Designing a minibinder against orotate phosphoribosyltransferase

The target was orotate phosphoribosyltransferase from Eggerthellales, possibly a single domain of it.

Target sequence: MERAEVIDILTRMKALPEDVESLDSSAVTFDAYRLLEDPIVTNRIAVEALQQLPRNYKFDVVLAANEESKLLAYAIATSAWARFAYADLESGEGLTNGFRIDKDEKVLMVDTLVDEATSFEDMVDLIASKKAKNAGAVSVVALGEANPLSENFYPLLRF

Starting binder: SGVYDEEALAELEIEDEDDRRMLIALFNKLDENGYGDVARDAVKLMLSLSPEERDVFVMAVRNASKRYKLEEADPKVTAALFRQAIAQFRALQ

Modelled complex:
Amino acid sequence: MERAEVIDILTRMKALPEDVESLDSSAVTFDAYRLLEDPIVTNRIAVEALQQLPRNYKFDVVLAANEESKLLAYAIATSAWARFAYADLESGEGLTNGFRIDKDEKVLMVDTLVDEATSFEDMVDLIASKKAKNAGAVSVVALGEANPLSENFYPLLRF
Amino acid sequence: SGVYDEEALAELEIEDEDDRRMLIALFNKLDENGYGDVARDAVKLMLSLSPEERDVFVMAVRNASKRYKLEEADPKVTAALFRQAIAQFRALQ
């Protein structure tokens, strides 16, 4: 799917503002729940996020660390037939509800919106604590030059 | 060897050697155990997909094969999971 088609879908759902391409990065908003309330479109966006990855990209587990990213990560795991995991990083509990990351597994991190304040440090530390491997990250939207990983960060849309 | 080999999969343009070996093993398993229709449907789907879509289908099969041990599983289980993956990717077309 082309960039313009993805933007059109998200704008019609009111997840992105009208005329988003003409906005300064600081004025761009993303209401992820307008996407997430439609599981069919969410599943399509999950496939688009996977299609942008480099050829032969490999991962075993999809990890989210906040509530809205949990829904997107589950859709991505469904499409890739990967395992899903969730961490509660605010509580310090780490992986919750018996979710598992095993040694040497490759973990793809997911967020819905990434901006200059976004940090993946706590997820990266969790992955390392399990002696697992960082397989990079995907998001639906990234703003400006935000890049919470030095390598292997793949936003579907950058504004 | 069976019906499926590197030449049979050549048009699919799957770059990863381990993925090609896995698909060859799984497709021959299906064909040799009465599920040849499932293997043919998978190849037909993969040929109809763009390279990017095909990569995601292969990613799904790889993850399923690892998690459910599809090369060692009962052929009926292998066939059922392939049918499910085919249906999933057709629904997104």

All structures and binding outcomes below came from computed predictions, and none was measured.

Trial 1. The starting binder, serving as the reference, received Glu15Ser and Asn63Gln. Glu15, in a loop, had formed a salt bridge with target Arg55. Asn63, in helix 4, had hydrogen-bonded to the backbone of target Ala80 and touched Trp81 and Ala82. Predicted affinity decreased sharply, and the binder could not be placed reliably. The lost charge or the longer amide could have been responsible.

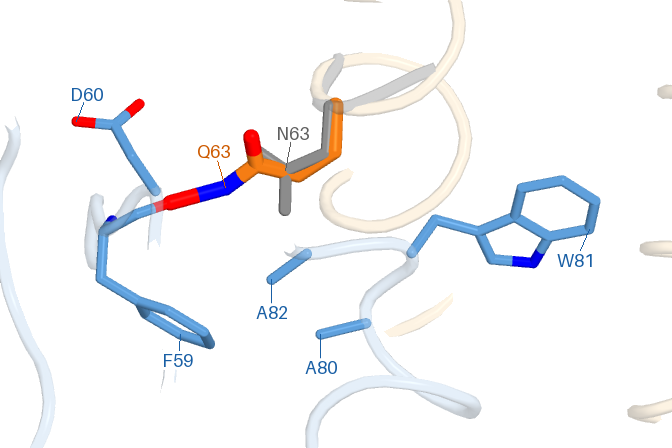
Asn63Gln near target Ala80, Trp81 and Ala82, with the old side chain gray, the new one orange and target residues blue. In every panel, a dashed line is a polar contact in that particular model; only those that persist from model to model count as bonds in the text.

Trial 2. Asn63Gln was combined with Glu13Lys and Arg62Phe. Glu13 had bonded through its backbone to target Arg55, while Arg62 had bonded to the backbone of target Tyr57 and lain against Lys58. Computed binding went far down, again without a dependable structure. Phenylalanine cannot donate arginine's hydrogen bond, and the recurrence of Gln63 made it another suspect.

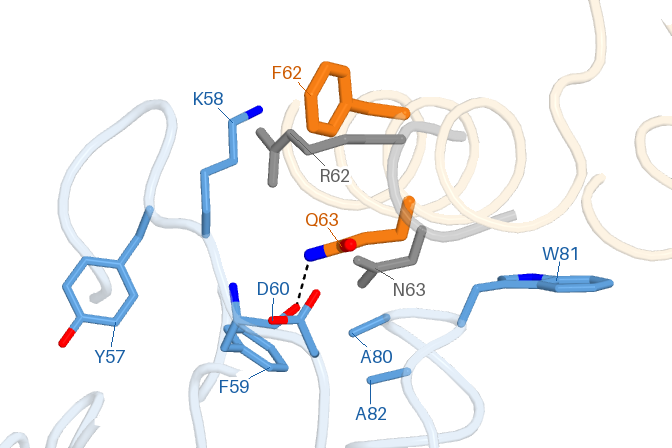
Asn63Gln and Arg62Phe beside target Tyr57, Lys58, Ala80 and Trp81.

Trial 3. Val56Glu altered a helix 4 residue resting on target Leu50 and Gln51, and Ala85Gly altered a helix 5 residue touching target Trp81. The variant was much less likely to bind, by the model, and its position remained uncertain. A charge against leucine and a flexible glycine within a helix were both plausible costs.

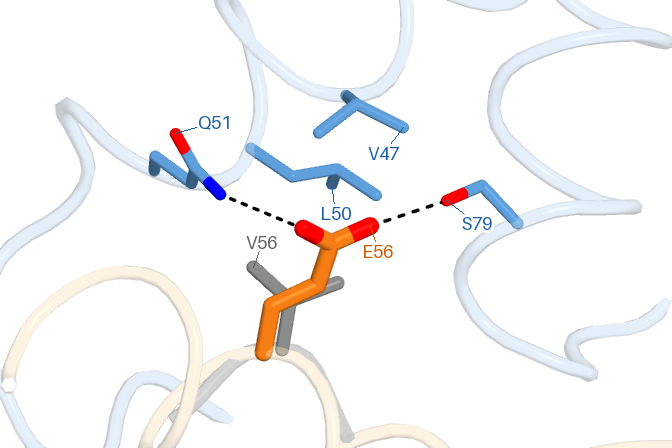
Val56Glu near target Val47, Leu50 and Gln51.

Trial 4. The changes were Glu13Leu, at the backbone contact with target Arg55, and Glu53Lys, where glutamate had only grazed target Gln51. Predicted affinity held about level, so the reference stayed. Leu13 kept the backbone bond and Lys53 settled against Gln51. Neither position appeared to need a negative charge.

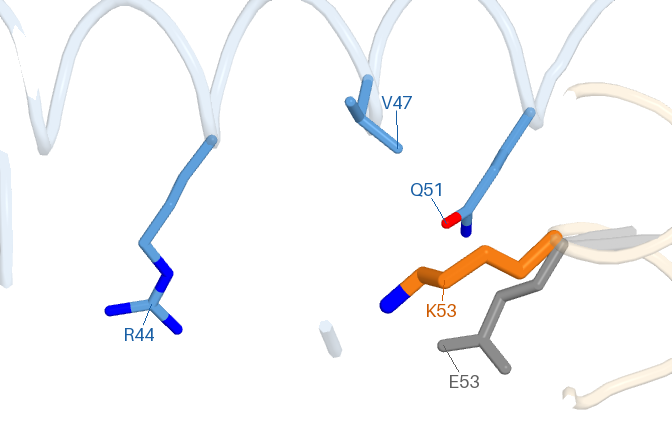
Glu53Lys near target Arg44, Val47 and Gln51.

Trial 5. Glu52Asp and Leu92Val shortened two side chains. Glu52 had touched target Gln51, while Leu92 had touched target Val47 and bonded through its backbone to Arg44. Computed binding hardly moved, and neither change was kept. These contacts survived, with Val92 also leaning on Arg44, which suggested tolerance of shorter, similar residues. Elsewhere, binder Asp55 gained a bond to the backbone of target Asn56, and binder Glu13 lost its bond to target Arg55.

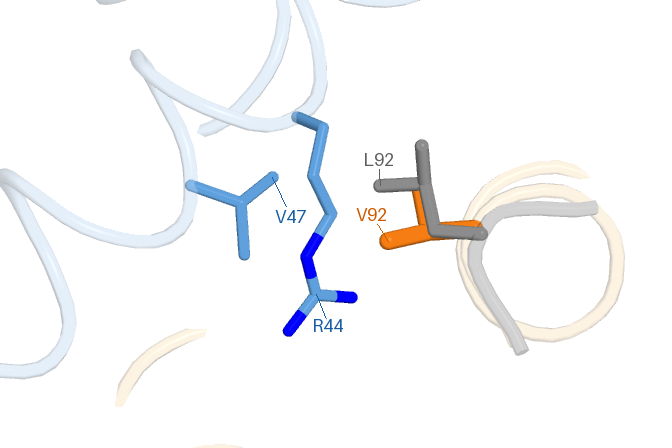
Leu92Val beside target Arg44 and Val47.

Trial 6. Glu53Leu and Met59Ile both lay in helix 4. Glu53 had brushed target Gln51, and Met59 had rested on target Phe59 and Ala80. The pair was predicted to boost binding, and this design became the reference. Leu53 lay against Gln51, and Ile59 kept both of methionine's partners. Added nonpolar contact may have helped, although Lys53 had also reached Gln51 without evident benefit.

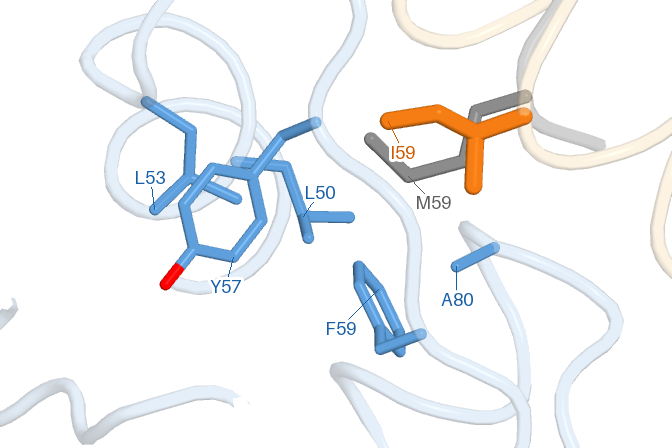
Met59Ile among target Leu50, Tyr57, Phe59 and Ala80.

Trial 7. Ala60Ile, Leu81Phe and Gln84Phe enlarged three residues that had touched target Trp81, with Ala60 also meeting target Ala80. Together they were predicted to destabilize the complex greatly. Ile60 extended to target Ser79 and Phe81 stayed on the tryptophan, but Phe84 made no lasting contact. Binder Asn63 lost its hold on target Ala82 and a bond to the Phe59 backbone, suggesting that crowding had disturbed the fit.

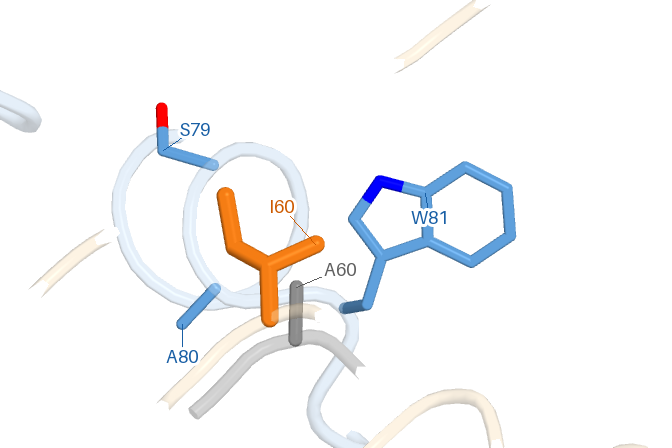
Ala60Ile next to target Ser79, Ala80 and Trp81.

Trial 8. Lys44Glu reversed a helix 3 charge with no regular target partner, and Ala85Asn replaced a methyl group lying against target Trp81. Computed binding went down steeply. Asn85 still touched the tryptophan and even hydrogen-bonded to it, while Glu44 stayed clear of the target. A polar amide probably suited this aromatic surface poorly, and asparagine also tends to weaken helices.

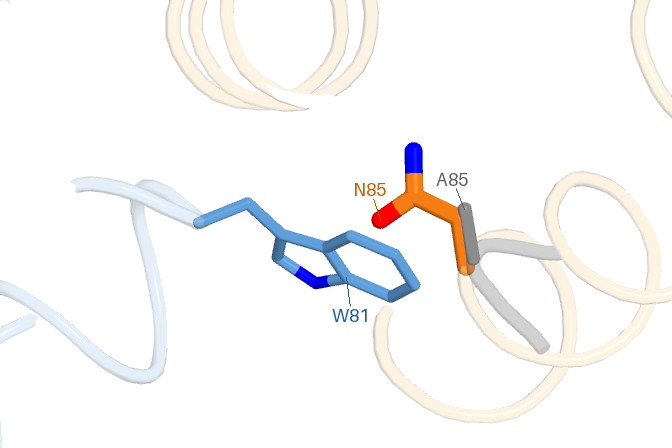
Ala85Asn beside target Trp81.

Trial 9. Lys44Glu returned alongside Glu13Gly, at the backbone bond to target Arg55, and Ala85Ile, against target Trp81. Predicted affinity increased, and all three changes entered the reference. Gly13 kept the bond, Glu44 again had no partner, and Ile85 rested on Trp81, which binder Tyr68 now touched too. Since trial 8 had shared Glu44, the contrast pointed toward a larger hydrophobic residue at 85, although Gly13 could have contributed.

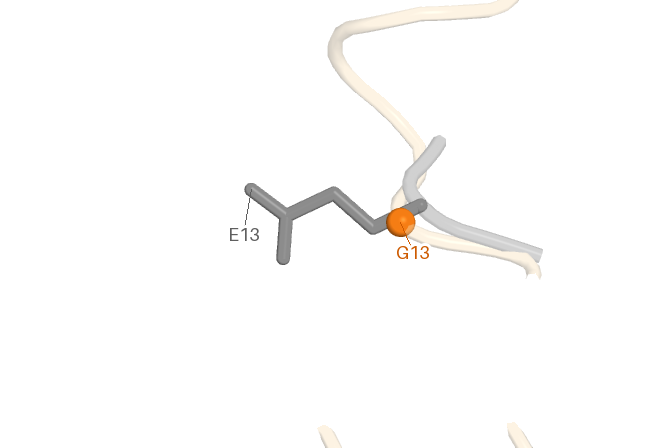
Glu13Gly, with no target residue close enough to be drawn.

Trial 10. Asp55Phe, Arg67Glu and Gln84Phe came next. Asp55 had formed a salt bridge with target Arg55, and Gln84 had touched target Trp81. Arg67 had bonded to the backbone of target Trp81 and Ala82 and lain against Arg83. The combination was predicted to diminish binding and was dropped. Phe55 spread over target Leu53, Pro54, Arg55 and Tyr57, Glu67 paired with target Arg83, and Phe84 stayed on Trp81. These contacts apparently did not repay the lost backbone bonds and original salt bridge.

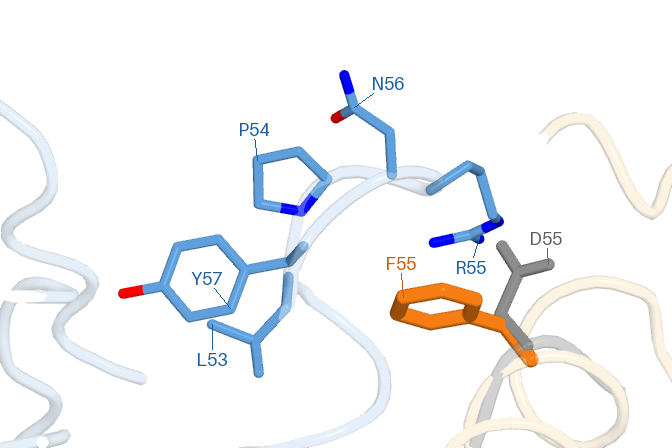
Asp55Phe near target Leu53, Pro54, Arg55 and Tyr57.

Trial 11. Phe27Leu changed a helix 2 residue without sustained target contact, and Glu52Lys reversed a charge beside target Gln51. By the model, the result was more likely to bind, and it became the reference. Lys52 still touched Gln51, and Leu27 remained outside the interface. The contacts did not explain the gain.

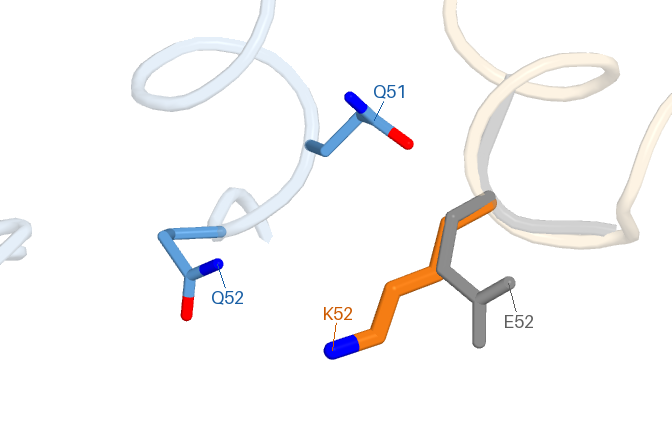
Glu52Lys beside target Gln51 and Gln52.

Trial 12. Arg62Gln and Asn63Ala replaced neighbors that had bonded to the target backbone, Arg62 at Tyr57 and Asn63 at Phe59 and Ala80. A large decrease in predicted affinity followed. Gln62 merely touched target Lys58, and Ala63 only Trp81. Binder Arg67 also lost its bonds to the target backbone. These bonds seemed to work as a network, for which a new salt bridge from binder Asp19 to target Lys58 was no substitute.

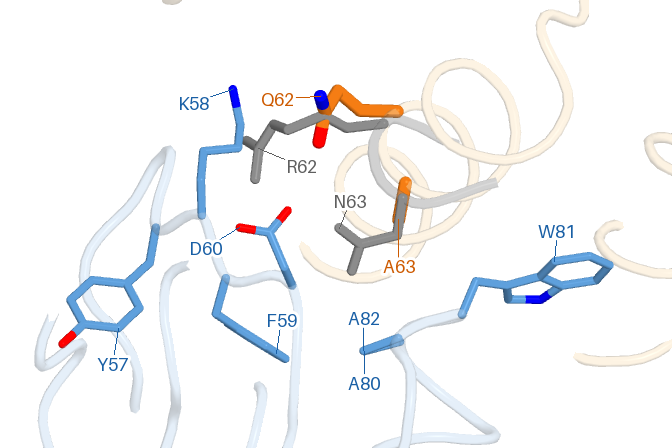
Asn63Ala and Arg62Gln near target Tyr57, Lys58, Phe59 and Ala80.

Trial 13. Asn63His put a ring at the residue bonded to the backbone of target Phe59 and Ala80, and Leu81Phe put another at a contact with target Trp81. Computed binding went down. His63 preserved both bonds and Phe81 still met the tryptophan, but binder Ile85 lost contact with it. The retained bonds may have made this setback milder than the others involving position 63, while the added bulk may have spoiled the fit.

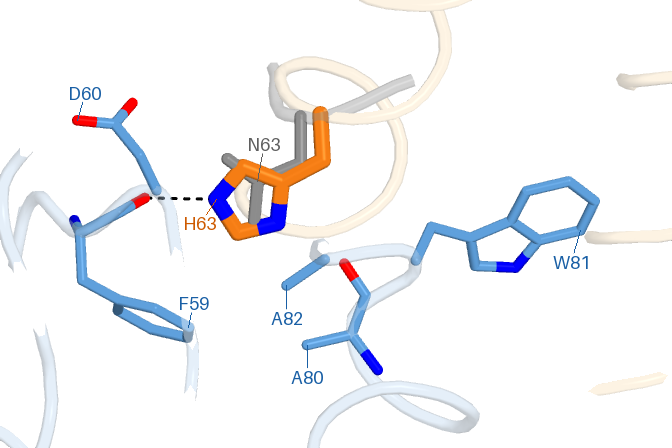
Asn63His among target Phe59, Ala80, Trp81 and Ala82.

Trial 14. Ile59Gln and Ala64Glu made two nonpolar residues polar, the first having touched target Phe59 and the second target Trp81. They were predicted to destabilize the complex severely. Both contacts persisted, and Gln59 added a bond to the Phe59 backbone, but binder Asn63 and Arg67 no longer nestled against target Ala82. Stripping water from polar groups beside aromatic rings probably cost more than the new bond returned.

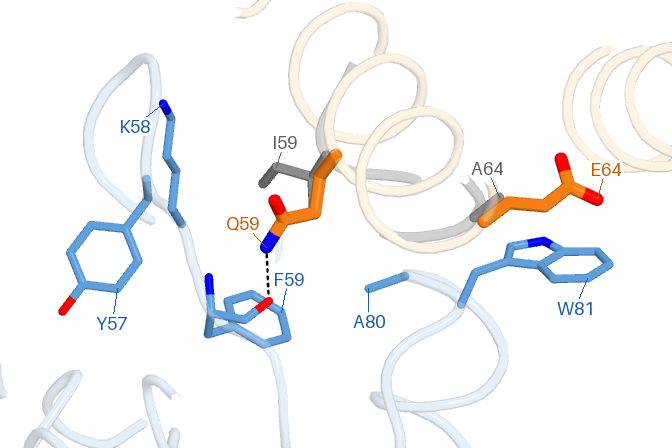
Ile59Gln and Ala64Glu near target Phe59, Ala80 and Trp81.

Trial 15. Gly13Glu and Ile59Met restored the starting residues at the contacts with target Arg55 and Phe59. Predicted affinity was essentially unchanged, and the reference stood. Both contacts remained, though binder Asn63 lost its bond to the target Phe59 backbone. Unless the two effects cancelled, the gains in trials 6 and 9 probably owed more to Leu53 and Ile85 than to Ile59 and Gly13.

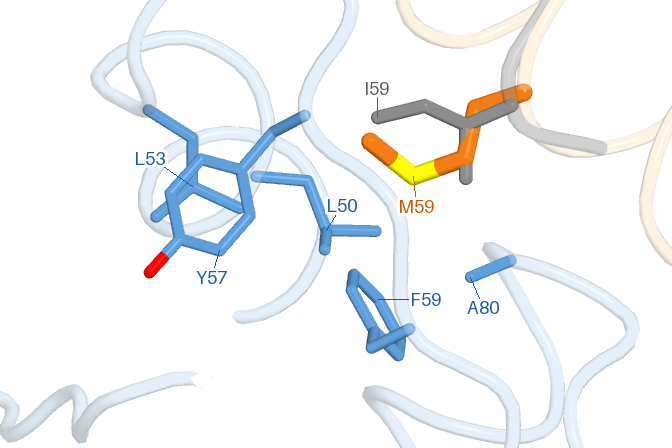
Ile59Met near target Leu50, Tyr57, Phe59 and Ala80.

Trial 16. Asn63Ile, Ile85Ala and Gln88Tyr replaced three partners of target Trp81. Asn63 had also bonded to the backbone of target Phe59 and Ala80, and Gln88 had bonded to both Trp81 and the Ser79 backbone. The model rated binding far less likely and gave no trustworthy arrangement. Losing two bonding amides along with hydrophobic cover was a plausible cause, though the effects could not be separated.

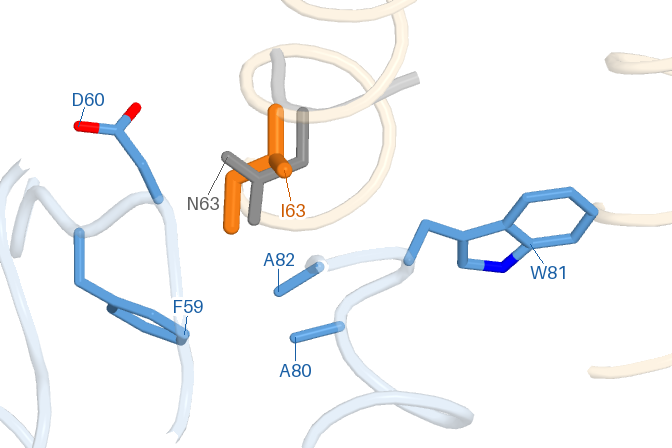
Asn63Ile near target Phe59, Ala80, Trp81 and Ala82.

The best design came from trial 11 and carried Glu13Gly, Phe27Leu, Lys44Glu, Glu52Lys, Glu53Leu, Met59Ile and Ala85Ile. Its predicted affinity was far above that of the starting binder, and its interface was modelled with confidence.

Final binder: SGVYDEEALAELGIEDEDDRRMLIALLNKLDENGYGDVARDAVELMLSLSPKLRDVFVIAVRNASKRYKLEEADPKVTAALFRQIIAQFRALQ

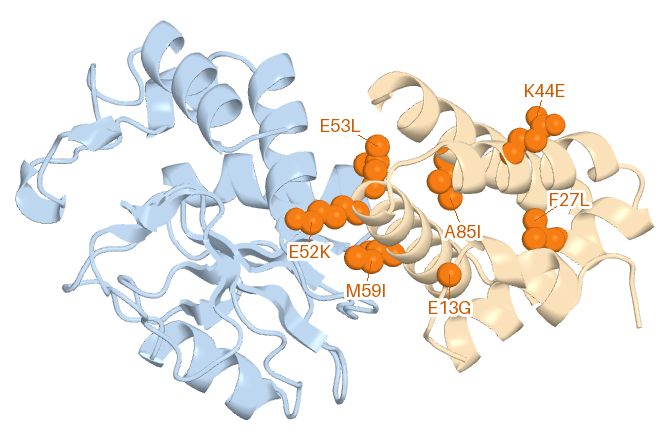
The whole final complex, with the target pale blue, the binder pale orange and side chains that differ from the start as orange spheres.

The predictions favored a close fit around target Trp81, with alanines at binder positions 60 and 64, leucine at 81, isoleucine at 85 and glutamines at 84 and 88. They also favored binder Arg62, Asn63 and Arg67 as hydrogen-bond donors to the target backbone. Nonpolar residues suited binder positions 53, 56 and 59, against target Gln51, Leu50 and Phe59. Binder Glu15 and Asp55 supplied acids for target Arg55, Asp16 paired with target Lys58, and Lys66 with target Asp60. Binder position 13, which bonded through its backbone, appeared permissive.

Because changes always came in groups, these preferences were inferences. The predictions argued against replacing binder Asn63, crowding target Trp81 with new rings, putting polar groups at binder positions 56, 59, 64 or 85, and trading bonds to the target backbone for other contacts.